Reshaping a nanobody against the flagellar chaperone FliS

The target was FliS, a flagellar secretion chaperone from Pseudomonadota: MNGLQAYQRVNTQTSIVDADPHKLIQLLYDGALERINMAKARMQAKDFEGKGRLISKTMEIVGGLRSFLDFEKGGELAERLETLYDYMERTLFEANRYNDAAKLDEVARLLRQIKEGWDGIRGEVLSGQQAAV

The starting binder was a nanobody: QVQLQESGGGLVQAGGSLRLSCAASGSDLKNGIFGWYRQAPGKEREFVAAIMGNGVALYADSVKGRFTISRDNAKNTVYLQMNSLKPEDTAVYYCAVMLSLNSNGLYWGQGTQVTVSS

Here is the predicted structure of the unmutated complex.
């Protein structure tokens, strides 16, 4: 991907130069959110095995995001994200164990907040500046 | 320094299969998120699949059920198995890896052509 693509395709459909890394992270968040939503539906339908598979996959996505953090380069932001991801994994485990849809909603809320904040720091990452925490 | 080399592209009839490989070299690749992207003539580059260091995979809706991404961490190699290929899958396929959140952590291969004839 080159920088000219962001310039020439930055209308309503094409985003900025570093869209692929930003897009990849957003797809991981969206993948987790989708599975949470499906798990809630399975829970309501009393498909507890299907709910469990979806929550487990959600926990794997969050765990992968957690393992991706670079504490030396990410500094305080990486530490804060690690704490949030750890909380999400524990909360997903409890949601699965107790069939607690409210805990699924709590994790979904946190994922949406991180996803929205991610858009705000992207420009600084693309310019080579580190995001302030 | 990370280098990515795709292979396995070529010409295939619709309904056929291809397996792409992406050999990666460099340090500290185990936690990287590898992805496959493609660009058809006259279109924007689009996401196809990604695989996390722990093996979790994600797919674009257009390829779900037909494509499978996998990785062999011992060989630093990522694969894309493409089944039930369609003419609309014709594109240059690029391997990429994201090692960090900034732009210096994203690396691309040079691409391999996949052409699906009807």
């Amino acid at each position: 991907m080159n920088g000219l693509q962001a310039y020439q395709r930055v209308n309503t459909q094409t985003s900025i130069v570093d869209a692929d890394p930003h897009k990849l992270i957003q797809l991981l968040y969206d993948g987790a959110l989708e599975r949470i939503n499906m798990a809630k539906a399975r829970m309501q339908a009393k498909d507890f095995e299907g709910k469990g598979r979806l929550i487990s996959k959600t926990m794997e996505i969050v765990g992968g995001l957690r393992s991706f953090l670079d504490f030396e380069k990410g500094g305080e932001l990486a530490e804060r994200l690690e704490t949030l991801y750890d909380y999400m994994e524990r909360t997903l485990f409890e949601a699965n164990r107790y069939n607690d849809a409210a805990k699924l909603d709590e994790v979904a809320r946190l994922l949406r907040q991180i996803k929205e904040g991610w858009d705000g720091i992207r420009g600084e990452v693309l310019s080579g500046q580190q995001a302030a925490v | 320094q990370v280098q990515l080399q795709e292979s396995g592209g070529g010409l295939v009839q619709a309904g056929g299969s291809l397996r792409l490989s992406c050999a990666a070299s460099g340090s500290d690749l185990k936690n990287g998120i590898f992805g496959w992207y493609r660009q058809a003539p006259g279109k924007e580059r689009e996401f196809v699949a990604a695989i996390m260091g722990n093996g979790v995979a994600l797919y674009a809706d257009s390829v779900k059920g037909r494509f499978t991404i996998s990785r062999d961490n011992a060989k630093n190699t990522v694969y894309l198995q493409m089944n039930s290929l369609k003419p609309e899958d014709t594109a240059v396929y690029y391997c990429a890896v994201m090692l960090s959140l900034n732009s210096n952590g994203l690396y691309w291969g040079q691409g391999t052509q996949v052409t699906v004839s009807s």

The site was largely helical, with a hydrophobic patch around Pro21, Leu24, Leu28 and Phe68 of FliS. The nanobody reached it mainly through its binding loops, CDR1, CDR2 and CDR3. Residues are numbered sequentially along each chain, not by an antibody scheme. Every structure and change in binding was computed rather than measured. Each trial made one replacement in the current lead, the best design up to that point.

With arginine in place of Val56 in CDR2, predicted affinity fell sharply. Valine had rested against the target's Glu60, and a positive charge might seem a natural partner there, but the variant could not be placed reliably on FliS. Perhaps the long side chain did not fit. Valine stayed.

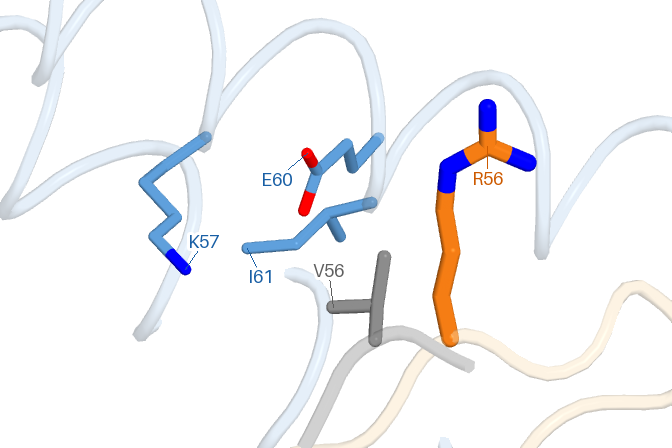
Arginine (orange) in place of Val56 (gray), with FliS Lys57, Glu60 and Ile61 in blue. Here and below, any dashes link polar atoms that lie close in one sampled model; the text follows the consensus of the predictions, so the two can differ.

Carrying phenylalanine in place of Asn102 in CDR3, the binder was expected to outbind the current lead. Asparagine had only grazed the target's Val125. In a shifted pose, the ring lay against FliS Asp70, Lys73, Gly74, Leu77 and Ala78, and the binder's Ser100 also reached Asp70. A broad nonpolar side chain probably buried surface that the small amide could not. This variant became the current lead.

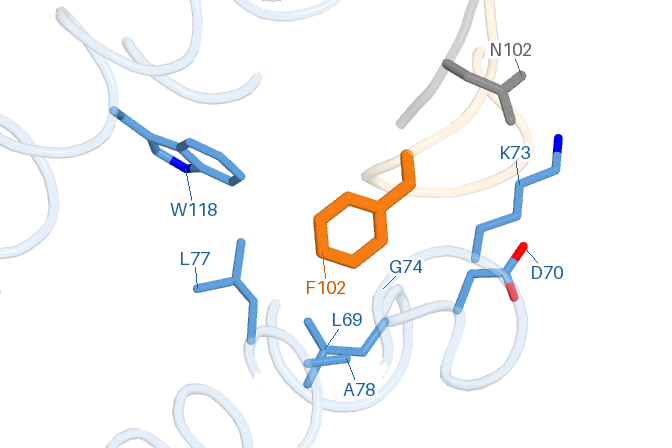
Phenylalanine in place of Asn102, old binder overlaid on the new pose, with FliS Asp70, Gly74, Leu77 and Ala78.

Against the current lead, valine in place of Met98 in CDR3 tied on predicted affinity. The pose moved, and valine kept methionine's contacts with FliS Pro21 and Phe68 while trading Ile25 for Leu24. One hydrophobic contact apparently stood in for another, and methionine was retained.

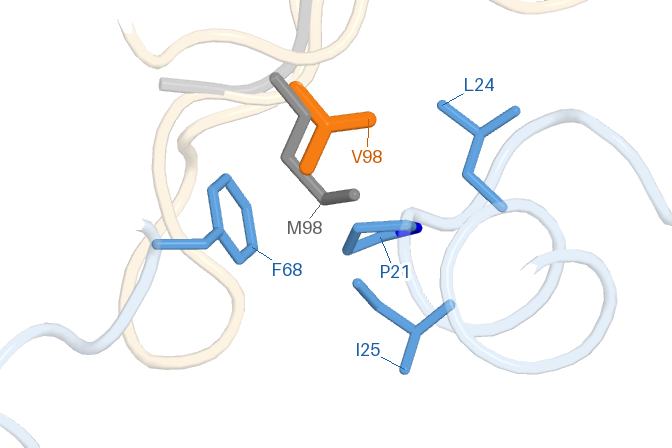
Valine in place of Met98, with FliS Pro21, Leu24, Ile25 and Phe68.

Threonine in place of Ser100 in CDR3 seemed to leave modelled affinity where it was. Both small hydroxyl side chains sat against the target's Asp70. A shift in pose brought the binder's Phe102 to FliS Leu69 and its Asn104 to FliS Leu126, without evident benefit, so serine stayed.

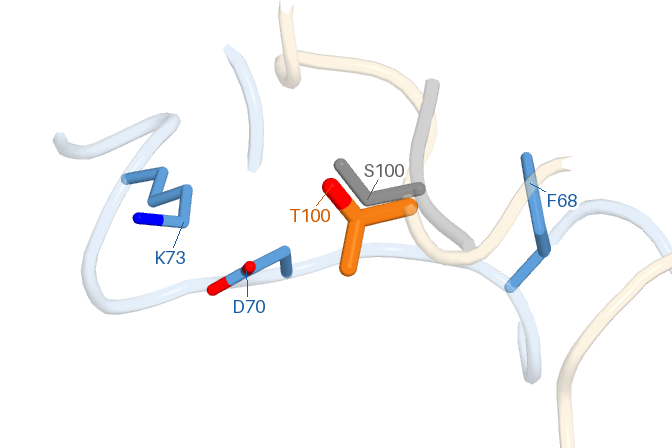
Threonine in place of Ser100, old binder overlaid on the new pose, with FliS Phe68, Asp70 and Lys73.

With proline in place of Asn54 in CDR2, computed affinity dropped steeply. Asparagine had made a hydrogen bond to the backbone of the target's Glu60, whereas proline found no lasting contact. Proline cannot donate such a bond, and its ring may also have strained the loop. It was discarded.

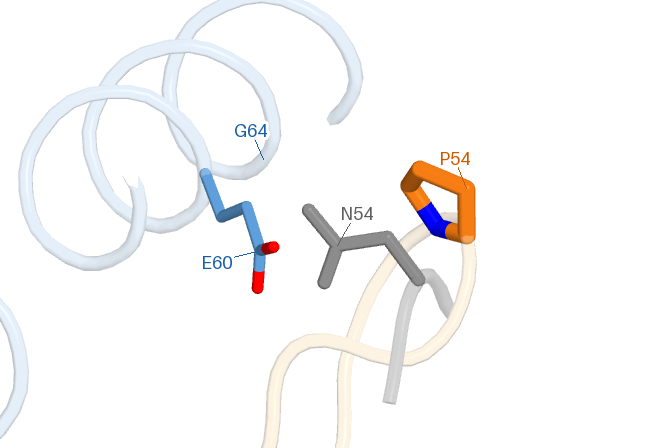
Proline in place of Asn54, with FliS Glu60 and Gly64.

Given asparagine in place of Ser100, the binder was predicted to track the current lead closely. The amide kept serine's contact with the target's Asp70 and added a hydrogen bond to it. That bond may only have replaced bonds to water, and the change was not kept.

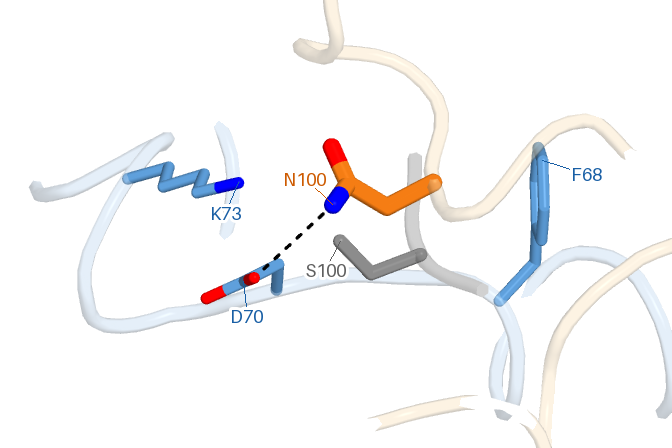
Asparagine in place of Ser100, with FliS Phe68, Asp70 and Lys73.

The variant with glutamine in place of Met98 drew level with the current lead on modelled affinity. Glutamine, polar but similar in length, held FliS Ile25 and Phe68 and lost Pro21. As the pose shifted, the binder's Ile33, Tyr37 and Tyr94 met the target's Leu28, Leu24 and Thr14 respectively, while Ser100 left FliS Asp70. Gains and losses may have cancelled, and methionine stayed.

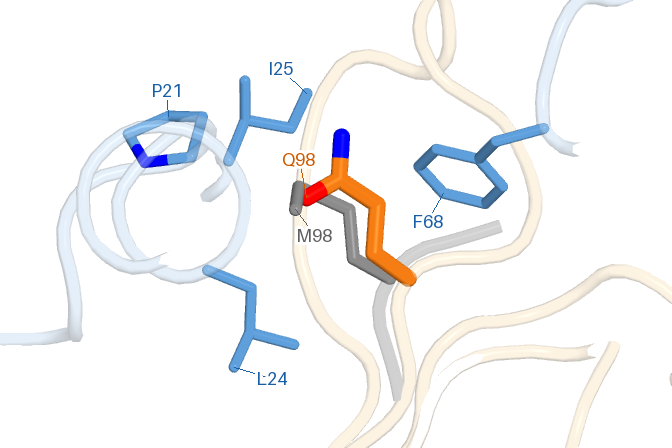
Glutamine in place of Met98, old binder overlaid on the new pose, with FliS Pro21, Leu24, Ile25 and Phe68.

Serine in place of Phe102 appeared to lower predicted affinity. The ring's contacts between FliS Asp70 and Ala78 vanished, the pose moved, and serine merely brushed the target's Pro21. The binder's Ser100 lost Asp70 too. Both small polar residues tried at 102 had now trailed phenylalanine, suggesting a need for nonpolar bulk, and the ring remained.

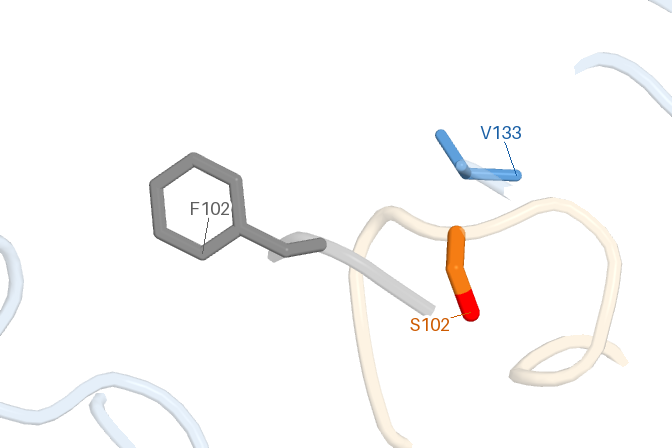
Serine in place of Phe102, old binder overlaid on the new pose, with FliS Val133.

With alanine in place of Ile33 in CDR1, computed affinity held about steady. Alanine still touched the target's Phe68. In the adjusted pose, the binder's Met52 reached that ring as well, while its Trp108 lost FliS Ala19. Isoleucine's full bulk seemed dispensable, but the current lead was unchanged.

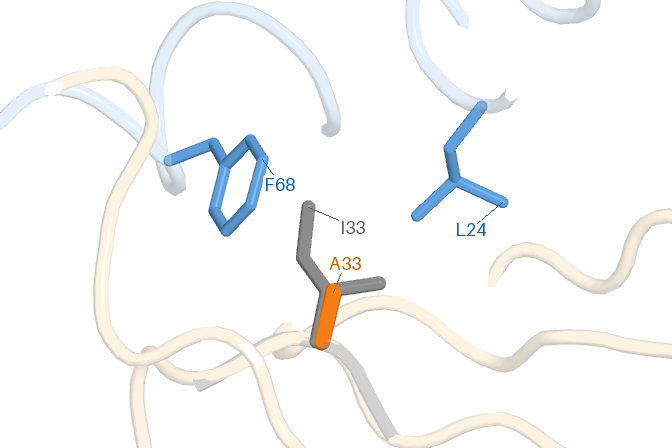
Alanine in place of Ile33, old binder overlaid on the new pose, with FliS Leu24 and Phe68.

With methionine in place of Leu101 in CDR3, the binder was predicted to hold FliS more tightly than the current lead did. Methionine kept leucine's contacts with the target's Phe68 and Trp118, and its backbone formed a hydrogen bond with the backbone of Phe68. Next door, the binder's Phe102 traded FliS Lys73 for Leu69. The flexible, unbranched side chain plausibly let the loop settle into bonding position. The replacement was carried forward.

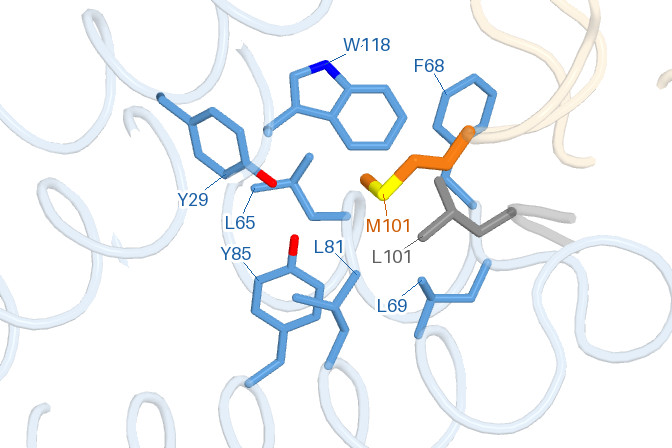
Methionine in place of Leu101, with FliS Leu65, Phe68, Tyr85 and Trp118.

Against the current lead, valine in place of Ile33 won on predicted affinity. Both side chains touched FliS Leu24 and Phe68, but the binder's Met52 and Val56 now reached the target's Ile61. Trimming one carbon may have let CDR2 sit closer, whereas alanine, tried on an earlier lead, perhaps removed too much to gain anything. Valine joined the current lead.

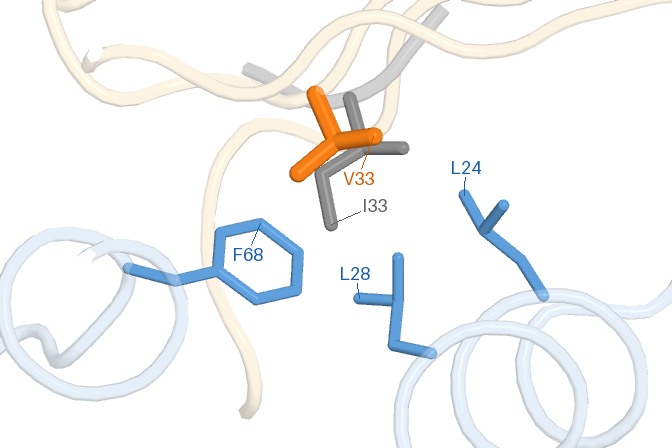
Valine in place of Ile33, with FliS Leu24, Leu28 and Phe68.

Arginine in place of Asn54 seemed to leave modelled affinity far lower. It gave up the hydrogen bond to the backbone of FliS Glu60, instead lying against the target's Gly63 and bonding to Ser67. The binder's Leu58 gained FliS Leu27, and its Phe102 lost FliS Asp70. Together with the proline trial, this suggested that the original bond was hard to replace. Asparagine stayed.

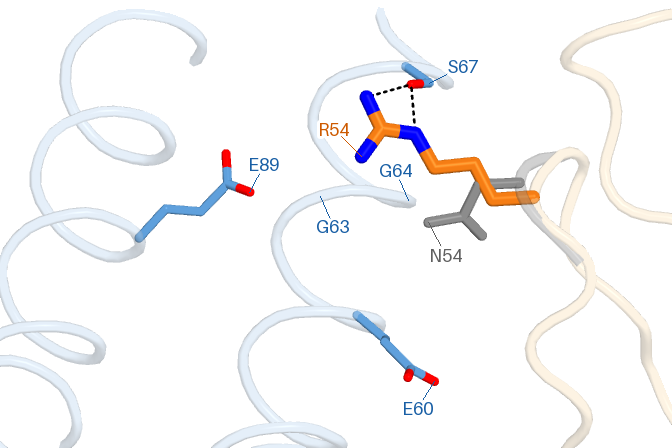
Arginine in place of Asn54, with FliS Glu60, Gly63, Gly64 and Ser67.

With glutamate in place of Leu58 in CDR2, predicted affinity fell. A hydrophobic contact with the target's Leu28 gave way to a salt bridge with its Arg35. The charge pair probably could not repay the lost packing and the cost of pulling water off glutamate, and leucine was kept.

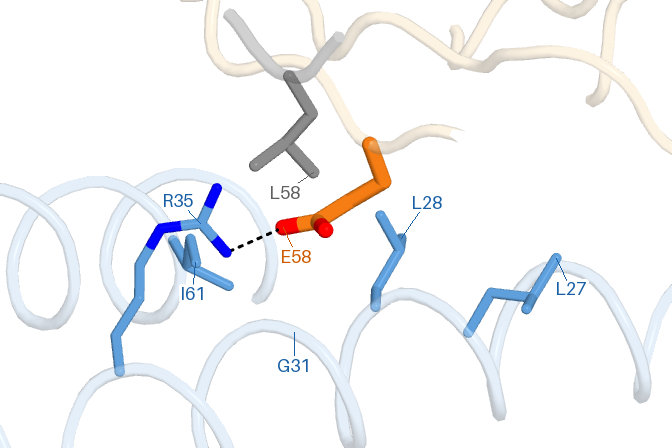
Glutamate in place of Leu58, with FliS Leu27, Leu28 and Arg35.

Carrying proline in place of Ala50 in CDR2, the binder was expected to keep pace with the current lead. Alanine had scarcely reached FliS Leu24, while proline rested on FliS Leu27. The added nonpolar contact was perhaps too modest to matter, and proline was not adopted.

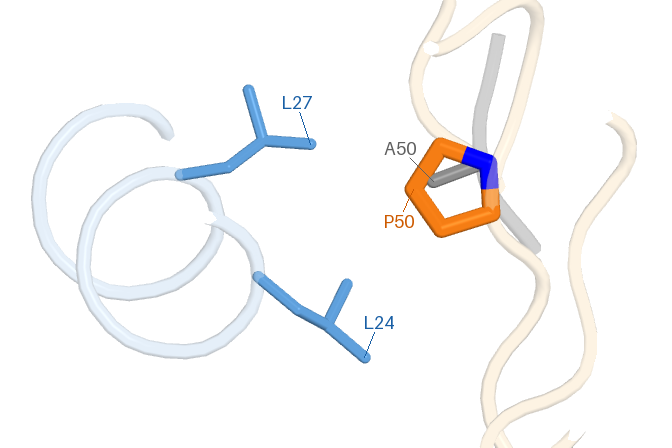
Proline in place of Ala50, with FliS Leu24 and Leu27.

Against the current lead, threonine in place of Ser103 in CDR3 lost on computed affinity. Both residues made a backbone hydrogen bond to the target's Arg122, and the binder's Met101 even gained FliS Leu69. The contacts did not explain the loss. Serine remained.

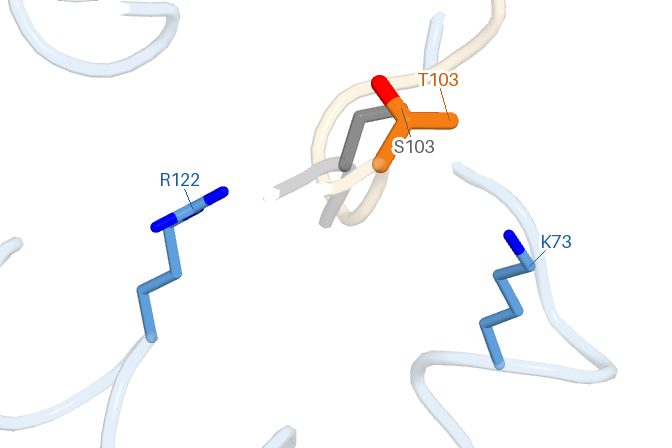
Threonine in place of Ser103, with FliS Lys73 and Arg122.

Methionine in place of Gly105 in CDR3 appeared to leave predicted affinity much as it was. Glycine had skimmed FliS Val17, Asp18 and Pro21, and methionine made only glancing contact with Pro21 and Arg122. The larger side chain apparently found no pocket to fill, and it was left out.

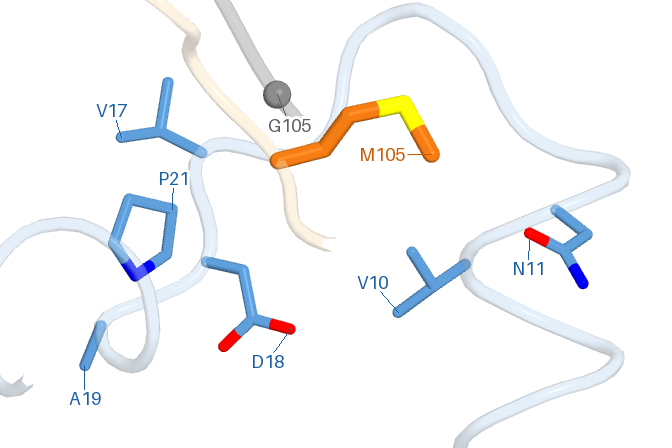
Methionine in place of Gly105, with FliS Val17, Asp18 and Pro21.

The best design overall combined valine in place of Ile33, methionine in place of Leu101 and phenylalanine in place of Asn102. It was predicted to bind far better than the starting nanobody, with a confidently modelled interface.

Its sequence was: QVQLQESGGGLVQAGGSLRLSCAASGSDLKNGVFGWYRQAPGKEREFVAAIMGNGVALYADSVKGRFTISRDNAKNTVYLQMNSLKPEDTAVYYCAVMLSMFSNGLYWGQGTQVTVSS

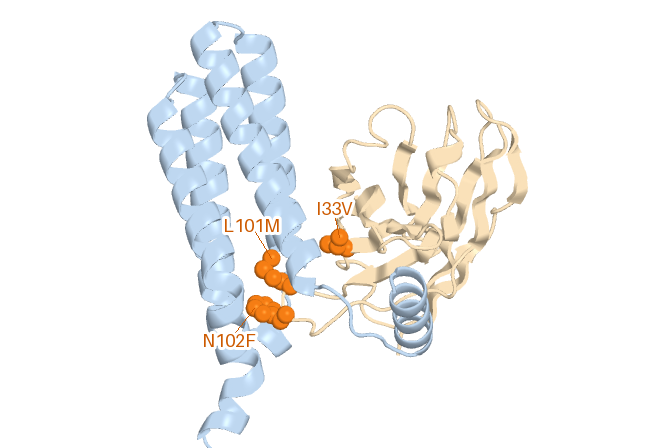
The whole final complex, with FliS pale blue, the nanobody pale orange and the side chains that differ from the start as orange spheres.

For a binder to this face of FliS, the predictions favored large nonpolar side chains in CDR3. In the best design, Met101 lay against the target's Leu65, Phe68, Tyr85 and Trp118 and bonded to the Phe68 backbone, while Phe102 covered a surface including FliS Leu69, Leu77, Leu81 and Trp118. In CDR1 they favored a compact valine at 33, against the target's Leu24 and Phe68. In CDR2 they favored Asn54 bonding to the backbone of FliS Glu60, with nonpolar Val56 and Leu58 nearby. The binder's Met52 also sat on the hydrophobic patch, though it was never varied.

Binder positions 50, 98, 100 and 105 tolerated the replacements tried without a predicted gain. The predictions weighed against small polar residues at 102, threonine at 103 and glutamate at 58, and most strongly against proline or arginine at 54 and arginine at 56. Even beside an opposite charge on the target, they favored keeping a nonpolar contact over introducing a charged side chain.